The target is a nuclear transport factor 2 family protein from unclassified Sorangiineae.

Target sequence: MNDPSPTLDPLSVAHRLYEAFRRGDGAALFALLHPDFTGYVSDGMPMAVGGAVPDRQHMLRVWGTIAAEYAVRPIPGEFIRADASRIVVLGHYCGSGLRKGGGGPIRAVFAHILDIRDNAIVSLKQITDTASWSV

Starting minibinder: MSELEKKFADIVLALFKIGIKGKEAFIIAYKVFKEMYKDELEKDDSITKEELEKIFKEVEKEYYN

Predicted structure:
């Protein structure tokens, strides 16, 4: 049995996620997702991306689909330790909105419920005010 | 206040600290709470949405006092 890398504090894993988003680093985003990853994105998100996300490849595809149409980033505000392996992050998606124009800037509240295992995110559930995305 | 109700209050307080308030804050707190503690809530049917609204108002009053 191999001795894996030192176990990171789940809070540190959570912070790394938003660092990767800030830099637009798709390789770092993918590396943070556990091979067994599953996710959920709020019903009513634009671009037909809402609902269950079956694996980490699909999570990258959801993020890529949104990033292609919207200039927004998730800006974390509060990190809550819900238990030993679960971090809840509250914040806002912020940015200039649709890249083609025709709408105003976006500031949409979010909650990300992160389950962390093996120094990686094994589950991400996103709750957001989807009405704020249709500006 | 029960332990679960204290957890809900903590979520509400965190939302207020990042500038989310009013009805929006309650809606988000309620959804987050239900997801975070769904297993516990399946075993404990004494916590109602109405009681959570009451807790929300109490936290709101104390935070914005």
């Amino acid at each position: 049995m191999n001795d894996p890398s030192p176990t990171l504090d789940p809070l540190s894993v959570a912070h790394r996620l938003y660092e990767a988003f800030r830099r637009g680093d798709g390789a770092a985003l993918f590396a943070l997702l556990h091979p067994d990853f599953t996710g959920y994105v709020s019903d009513g998100m634009p671009m037909a991306v809402g609902g269950a996300v079956p694996d980490r490849q699909h999570m990258l595809r959801v993020w890529g689909t949104i990033a292609a149409e919207y200039a927004v980033r998730p800006i974390p505000g509060e990190f809550i330790r819900a238990d030993a392996s679960r971090i809840v992050v509250l914040g806002h998606y912020c940015g200039s909105g649709l890249r083609k124009g025709g709408g105003g800037p976006i500031r949409a509240v979010f909650a990300h419920i992160l389950d962390i295992r093996d120094n990686a995110i094994v589950s991400l559930k996103q709750i957001t005010d989807t009405a704020s995305w249709s500006v | 206040m029960s332990e679960l109700e204290k957890k809900f209050a903590d979520i509400v307080l965190a939302l207020f600290k990042i500038g989310i308030k009013g009805k929006e804050a309650f809606i988000i707190a309620y959804k987050v709470f239900k997801e975070m503690y769904k297993d516990e809530l399946e075993k404990d049917d004494s916590i109602t949405k109405e009681e959570l609204e009451k807790i929300f108002k109490e936290v709101e009053k104390e935070y914005y006092n």

All structures and shifts in binding described here are computed predictions, unconfirmed by measurement.

The first mutant makes three changes to the binder: D10E in helix 1, and I20A and I47L in loops. The old residues have no contacts to describe, because the starting design cannot be placed reliably on the target. Per the model, the trio probably enhances recognition greatly, and it becomes the parent, the design that further changes build on. Glu10 grazes the target's Ile80, Ala20 grazes its His92 and Val109, and Leu47 finds no lasting partner. A smaller residue at 20 may let the binder settle, though no single change can take the credit.

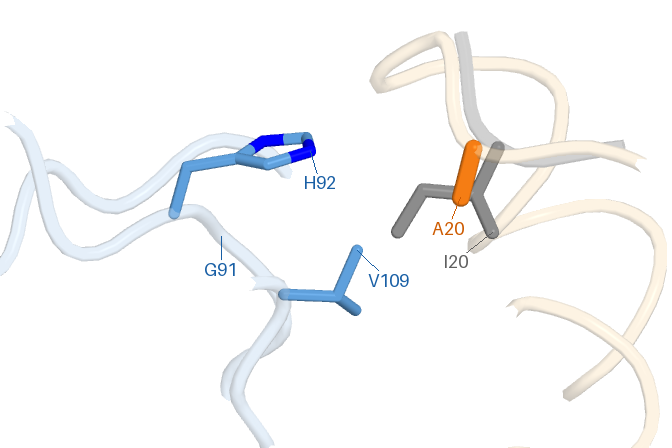
I20A near Gly91, His92 and Val109, with the old side chain gray, the new one orange and these target residues blue. Each close-up shows one of several predicted models, with close polar atoms joined by dashes; the discussion ignores those that don't recur across predictions.

E24S, in helix 2, replaces a glutamate pressed against the target's Asp129. There is reason to expect much stronger binding, and this mutant becomes the parent. Ser24 still rests on Asp129 and now hydrogen bonds to it. The likely benefit is relief from having two negative charges side by side.

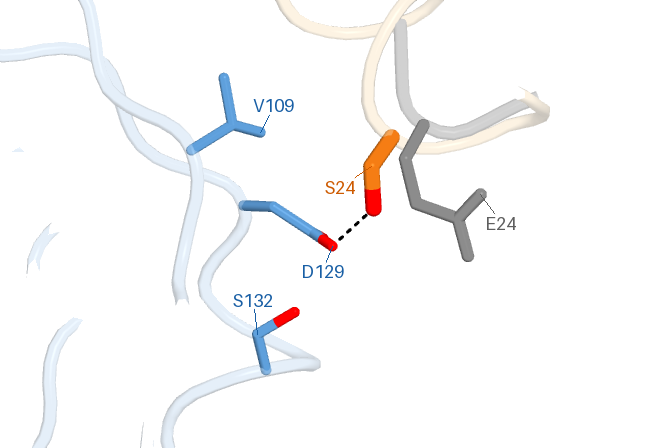
E24S with the target's Val109, Asp129 and Ser132.

E35K and M36Y also sit in helix 2. Glu35 touches the target's Ile113 and forms a salt bridge with its Lys125, while Met36 lies against its Ala82 and Val88. Introduce both and what you get is a steep predicted decline in binding. Lys35 meets the target's Tyr40, Lys125 and Ile127, and Tyr36 touches its Arg86 and hydrogen bonds to its Ala82 backbone. Trading a salt bridge for like charges probably hurts, although the tyrosine may contribute.

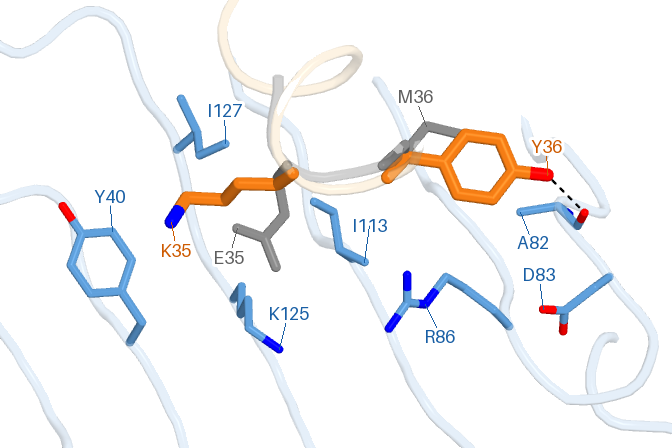
E35K and M36Y with the target's Tyr40, Ala82, Arg86 and Lys125.

E35R changes only the glutamate paired with the target's Lys125. Bearing it, the binder is predicted to bind far less strongly. Arg35 lies against the target's Tyr40 and Ile113, but the salt bridge is gone, suggesting that a positive charge is poorly suited here.

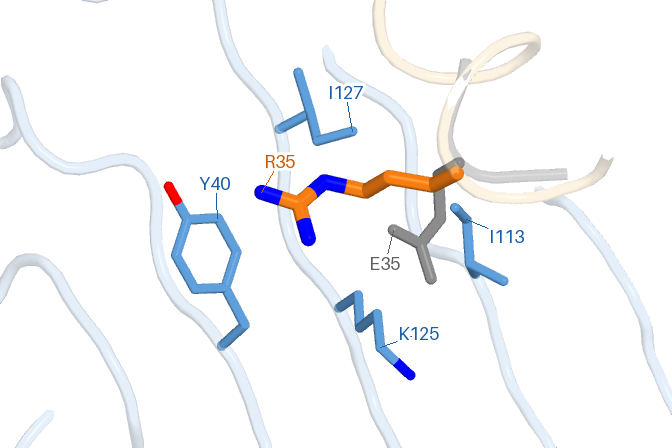
E35R with the target's Tyr40, Ile113 and Lys125.

The next mutant combines E35R, at that same salt bridge, with L15F in helix 1, where leucine touches the target's Leu90. Predicted binding is much weaker. Phe15 reaches the target's Leu90 and Val109, and Arg35 its Tyr40 and Ile127. Since E35R is costly alone, this says little about phenylalanine.

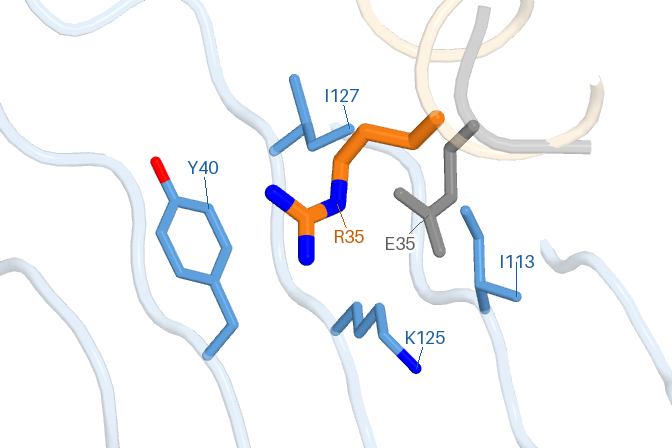
E35R with the target's Tyr40, Lys125 and Ile127.

S24L replaces the serine bonded to the target's Asp129, while E42K in helix 2 and T48A in a loop alter residues without stable target contacts. For modelled binding, the combination is very harmful. Leu24 touches the target's Val109 and Asp129 with no hydrogen bond, and the binder's Ala20 loses Val109. Lys42 and Ala48 remain unengaged, making the leucine the likeliest cause.

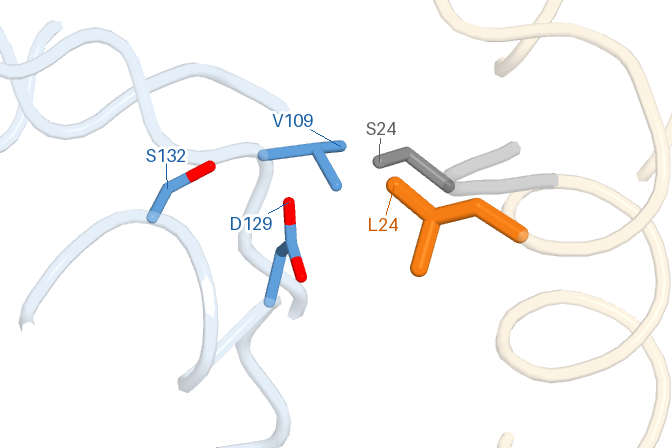
S24L with the target's Val109, Asp129 and Ser132.

L15N and A20I alter residues that rest on the target's Leu90 and Val109, respectively. The model suggests that the pair severely impairs recognition. No dependable binding arrangement emerges, so contacts offer no explanation. Polar asparagine may suit Leu90 poorly, and isoleucine may crowd the binder's loop.

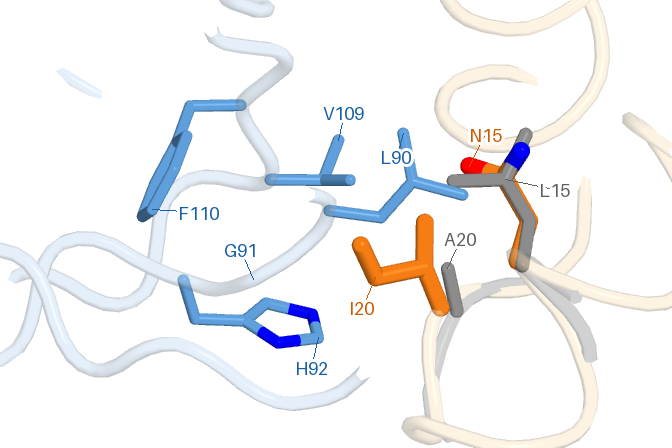
A20I and L15N laid onto the parent's pose, near the target's Leu90, His92 and Val109.

K17R replaces a helix 1 lysine touching the target's Glu78, and A20L enlarges the alanine on its Val109. Binding is expected to be much weaker. Arg17 gains a salt bridge to Glu78 and Leu20 keeps Val109, but the binder's Ser24 and Ile28 lose the target's Asp129 and Ile127, respectively. Extra bulk in the loop may dislodge helix 2, outweighing an attractive charge pair.

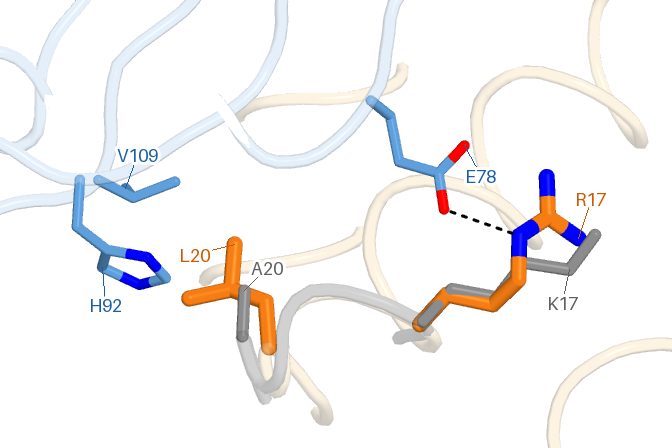
A20L and K17R with the target's Glu78, His92 and Val109.

A20G removes the methyl group resting on the target's Val109. The result is a sharp drop in predicted binding. Gly20 has no consistent partner, and the binder's Ser24 loses its hydrogen bond to the target's Asp129. Alanine probably fills a small space while keeping the loop less flexible than glycine does.

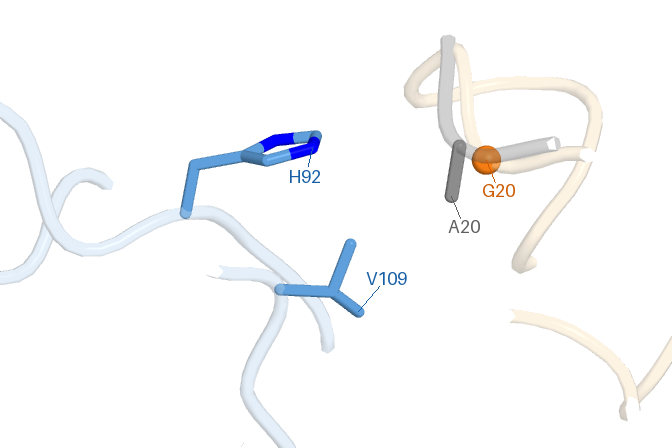
A20G with the target's His92 and Val109.

L15K puts a charge where leucine meets the target's Leu90. With this substitution, the binder is modelled to bind far less strongly, and its position on the target becomes uncertain. Burying lysine against a hydrophobic surface is the likely cost.

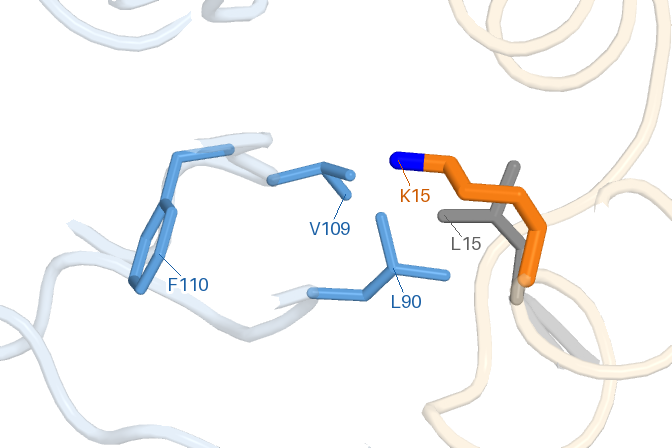
L15K with the target's Leu90, Val109 and Phe110.

L15Q and K17T change the helix 1 partners of the target's Leu90 and Glu78. Computed binding afterward is much weaker. Thr17 still touches Glu78, but Gln15 only skims the target's Leu90 and Val109. Lost hydrophobic packing is a plausible reason, though the changes are not separated.

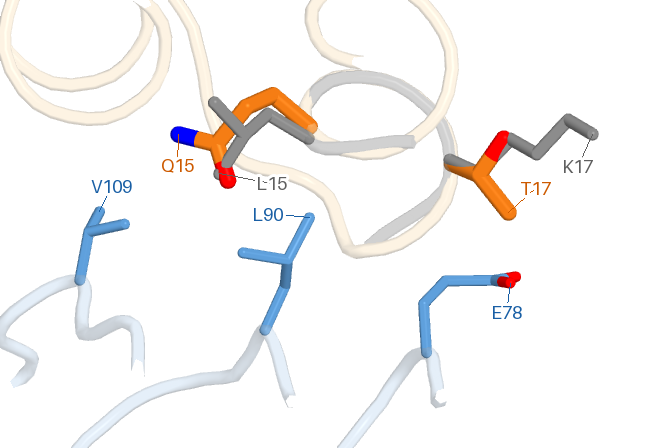
L15Q and K17T with the target's Glu78, Leu90 and Val109.

I18R replaces a helix 1 isoleucine nestled among the target's Gly77, Glu78, Leu90, Gly91 and His92. The change is predicted to be very damaging to binding. Arg18 hydrogen bonds to His92 and makes a backbone hydrogen bond with the target's Arg107, but no longer touches Glu78. The new bonds may not repay the cost of fitting a long, charged side chain beside Leu90.

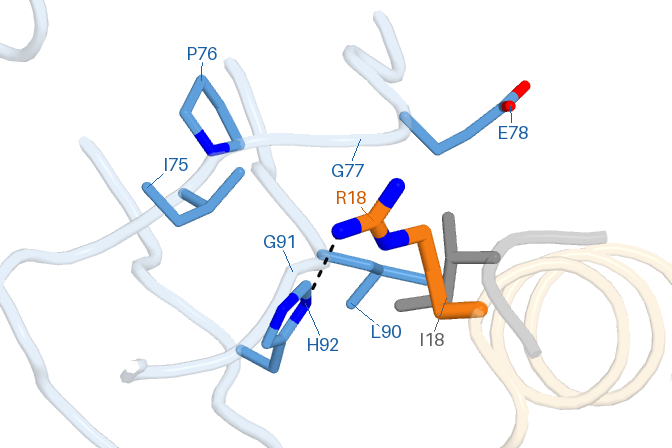
I18R with the target's Gly77, Glu78, Leu90, Gly91 and His92.

K17N comes with I28Y and K31M in helix 2. Lys17 touches the target's Glu78, Ile28 its Val109, Ile127 and Thr128, and Lys31 its Ile127. Per the model, recognition probably suffers greatly. Asn17 hardly reaches Glu78, Met31 keeps Ile127, and Tyr28 adds a hydrogen bond to the target's Asp129. However, the binder shifts, and its Ala20 and Ser24 lose their partners, perhaps to make room for the tyrosine ring.

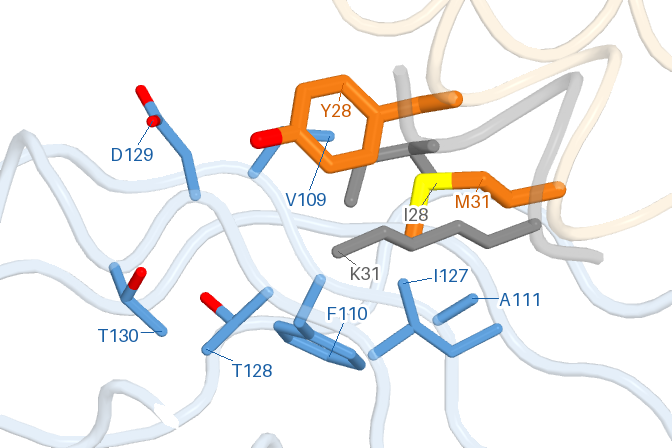
I28Y and K31M with the target's Val109, Ile127, Thr128 and Asp129.

A14T, L15S and K17L all lie in helix 1, where Ala14 and Lys17 touch the target's Glu78 and Leu15 its Leu90. There is reason to expect far weaker binding. The mutant cannot be positioned with confidence, so the cause is unclear, though losing the hydrophobic leucine would fit earlier results.

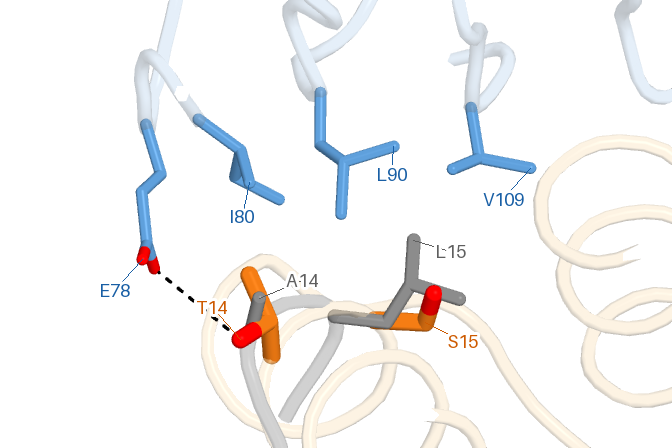
A14T and L15S with the target's Glu78, Ile80 and Leu90.

L15G, K17L and A20V alter the partners of the target's Leu90, Glu78 and Val109. Make these changes and predicted binding falls steeply. Again there is no reliable structure to inspect. Glycine removes a packing side chain and may loosen helix 1, while valine may be too bulky for the loop.

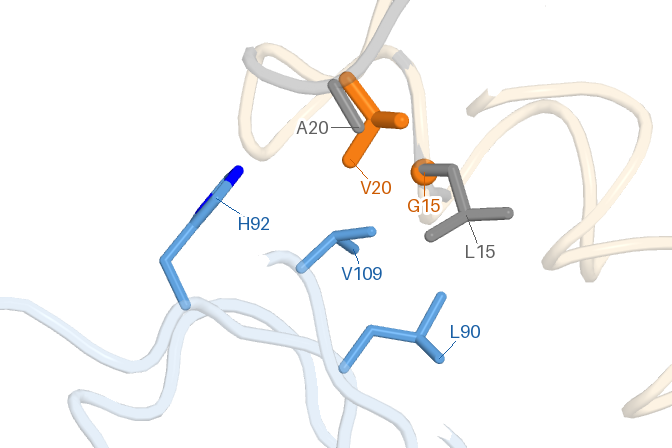
A20V and L15G with the target's Leu90, His92 and Val109.

E35V puts a neutral residue where glutamate meets the target's Ile113 and Lys125. Carrying it, the binder is expected to bind less strongly. Val35 keeps Ile113 but loses the salt bridge. The setback is milder than with arginine, consistent with valine removing an attraction without adding a repulsion.

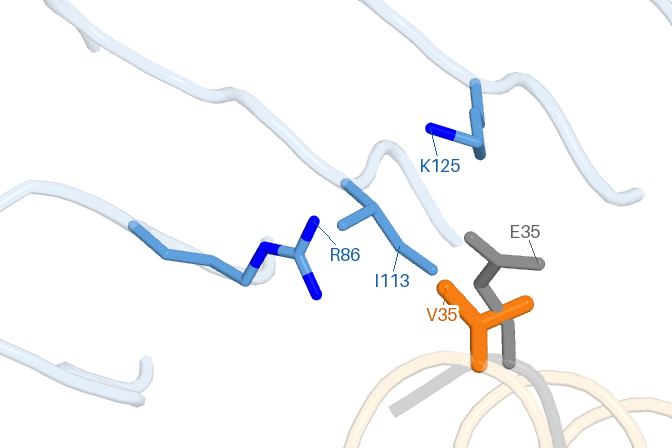
E35V with the target's Arg86, Ile113 and Lys125.

L15M swaps the leucine on the target's Leu90 for methionine. Predicted binding is about the same, and the parent stays. Met15 touches the target's Leu90 and Val109, while the binder's Ser24 sits less snugly on the target's Asp129. A hydrophobic side chain of similar size seems to be enough here.

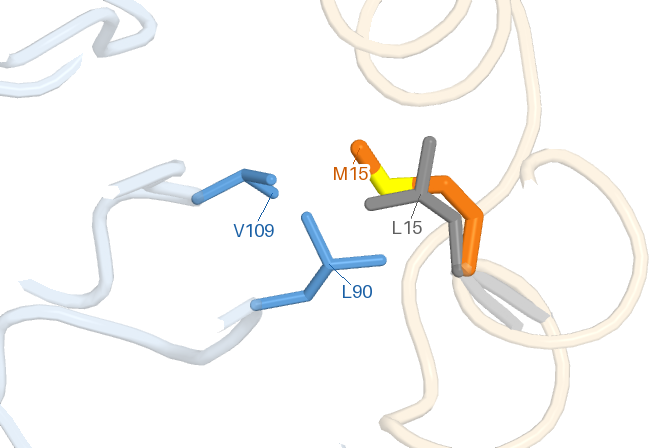
L15M with the target's Leu90 and Val109.

S24L, now alone, removes the hydroxyl bonded to the target's Asp129. For computed binding, it is very harmful. Leu24 lies against the target's Val109 and Asp129, while Ala20 loses Val109 and Ile28 loses the target's Ile127 and Thr128. New contacts at the binder's Ala14 and Met36 do not compensate. Leucine appears to push its neighbors out of place.

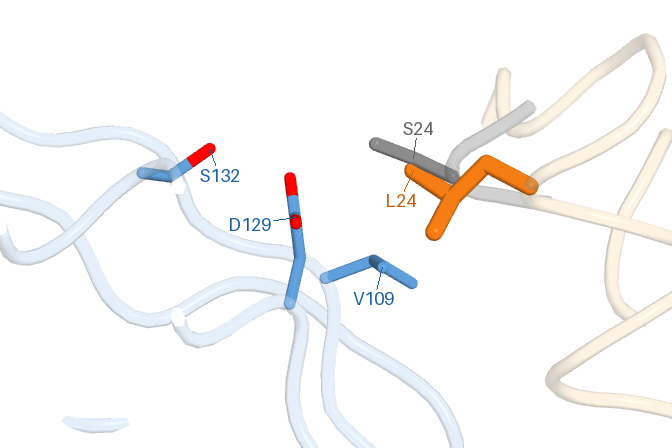
S24L with the target's Val109, Asp129 and Ser132.

I18T and M36A shrink a residue in each helix. Ile18 touches the target's Gly77, Glu78 and Leu90 through His92, and Met36 its Ala82 and Val88. Per the model, the pair probably enhances recognition, and it becomes the parent. Thr18 fits against the target's Leu90, Gly91 and Val109 and makes a backbone hydrogen bond with its Arg107, while Ala36 makes one with its Arg86. Glu10, Ala14 and Ile28 gain packing against the target's Ile80, Leu90 and Asp129, respectively, although Ser24 leaves Asp129 and Ile28 leaves Val109. Smaller side chains may let the helices settle closer, but neither change is tested alone.

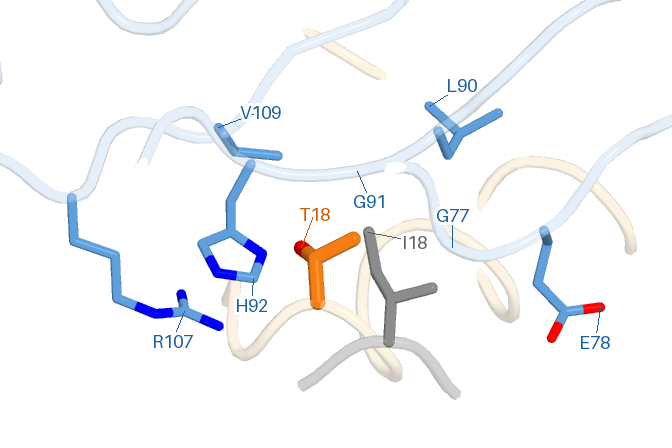
I18T with the target's Leu90, Gly91, Arg107 and Val109.

This is the best design overall, predicted to bind far better than the start. It carries D10E, I18T, I20A, E24S, M36A and I47L.

Final sequence: MSELEKKFAEIVLALFKTGAKGKSAFIIAYKVFKEAYKDELEKDDSLTKEELEKIFKEVEKEYYN

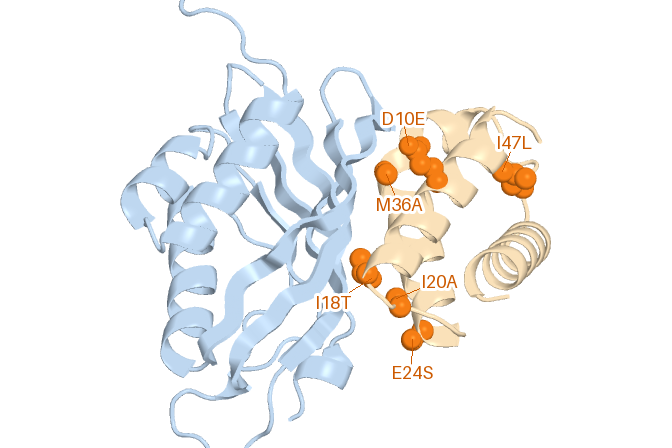
The final complex, with the target pale blue, the binder pale orange and the side chains that differ from the start as orange spheres.

The predictions favor two helices lying across the target's strands, with modest side chains over a hydrophobic center. Binder position 15 wants leucine or methionine against the target's Leu90, and position 20 does best with alanine on its Val109. Val32, never varied, covers the target's Ala111 and Ile127. Threonine at 18 and alanine at 36 are favored as a pair.

Around that center, charges should complement the target. Keep Glu35 opposite the target's Lys125. Lys17 ends up paired with the target's Glu78, though it is never changed alone. Near the target's Asp129, position 24 favors serine, probably for being small and uncharged, since the best design does without its hydrogen bond. The predictions argue against positive charge at 18 or 35, polar residues at 15, glutamate or bulk at 24, and glycine or, less certainly, larger residues at 20.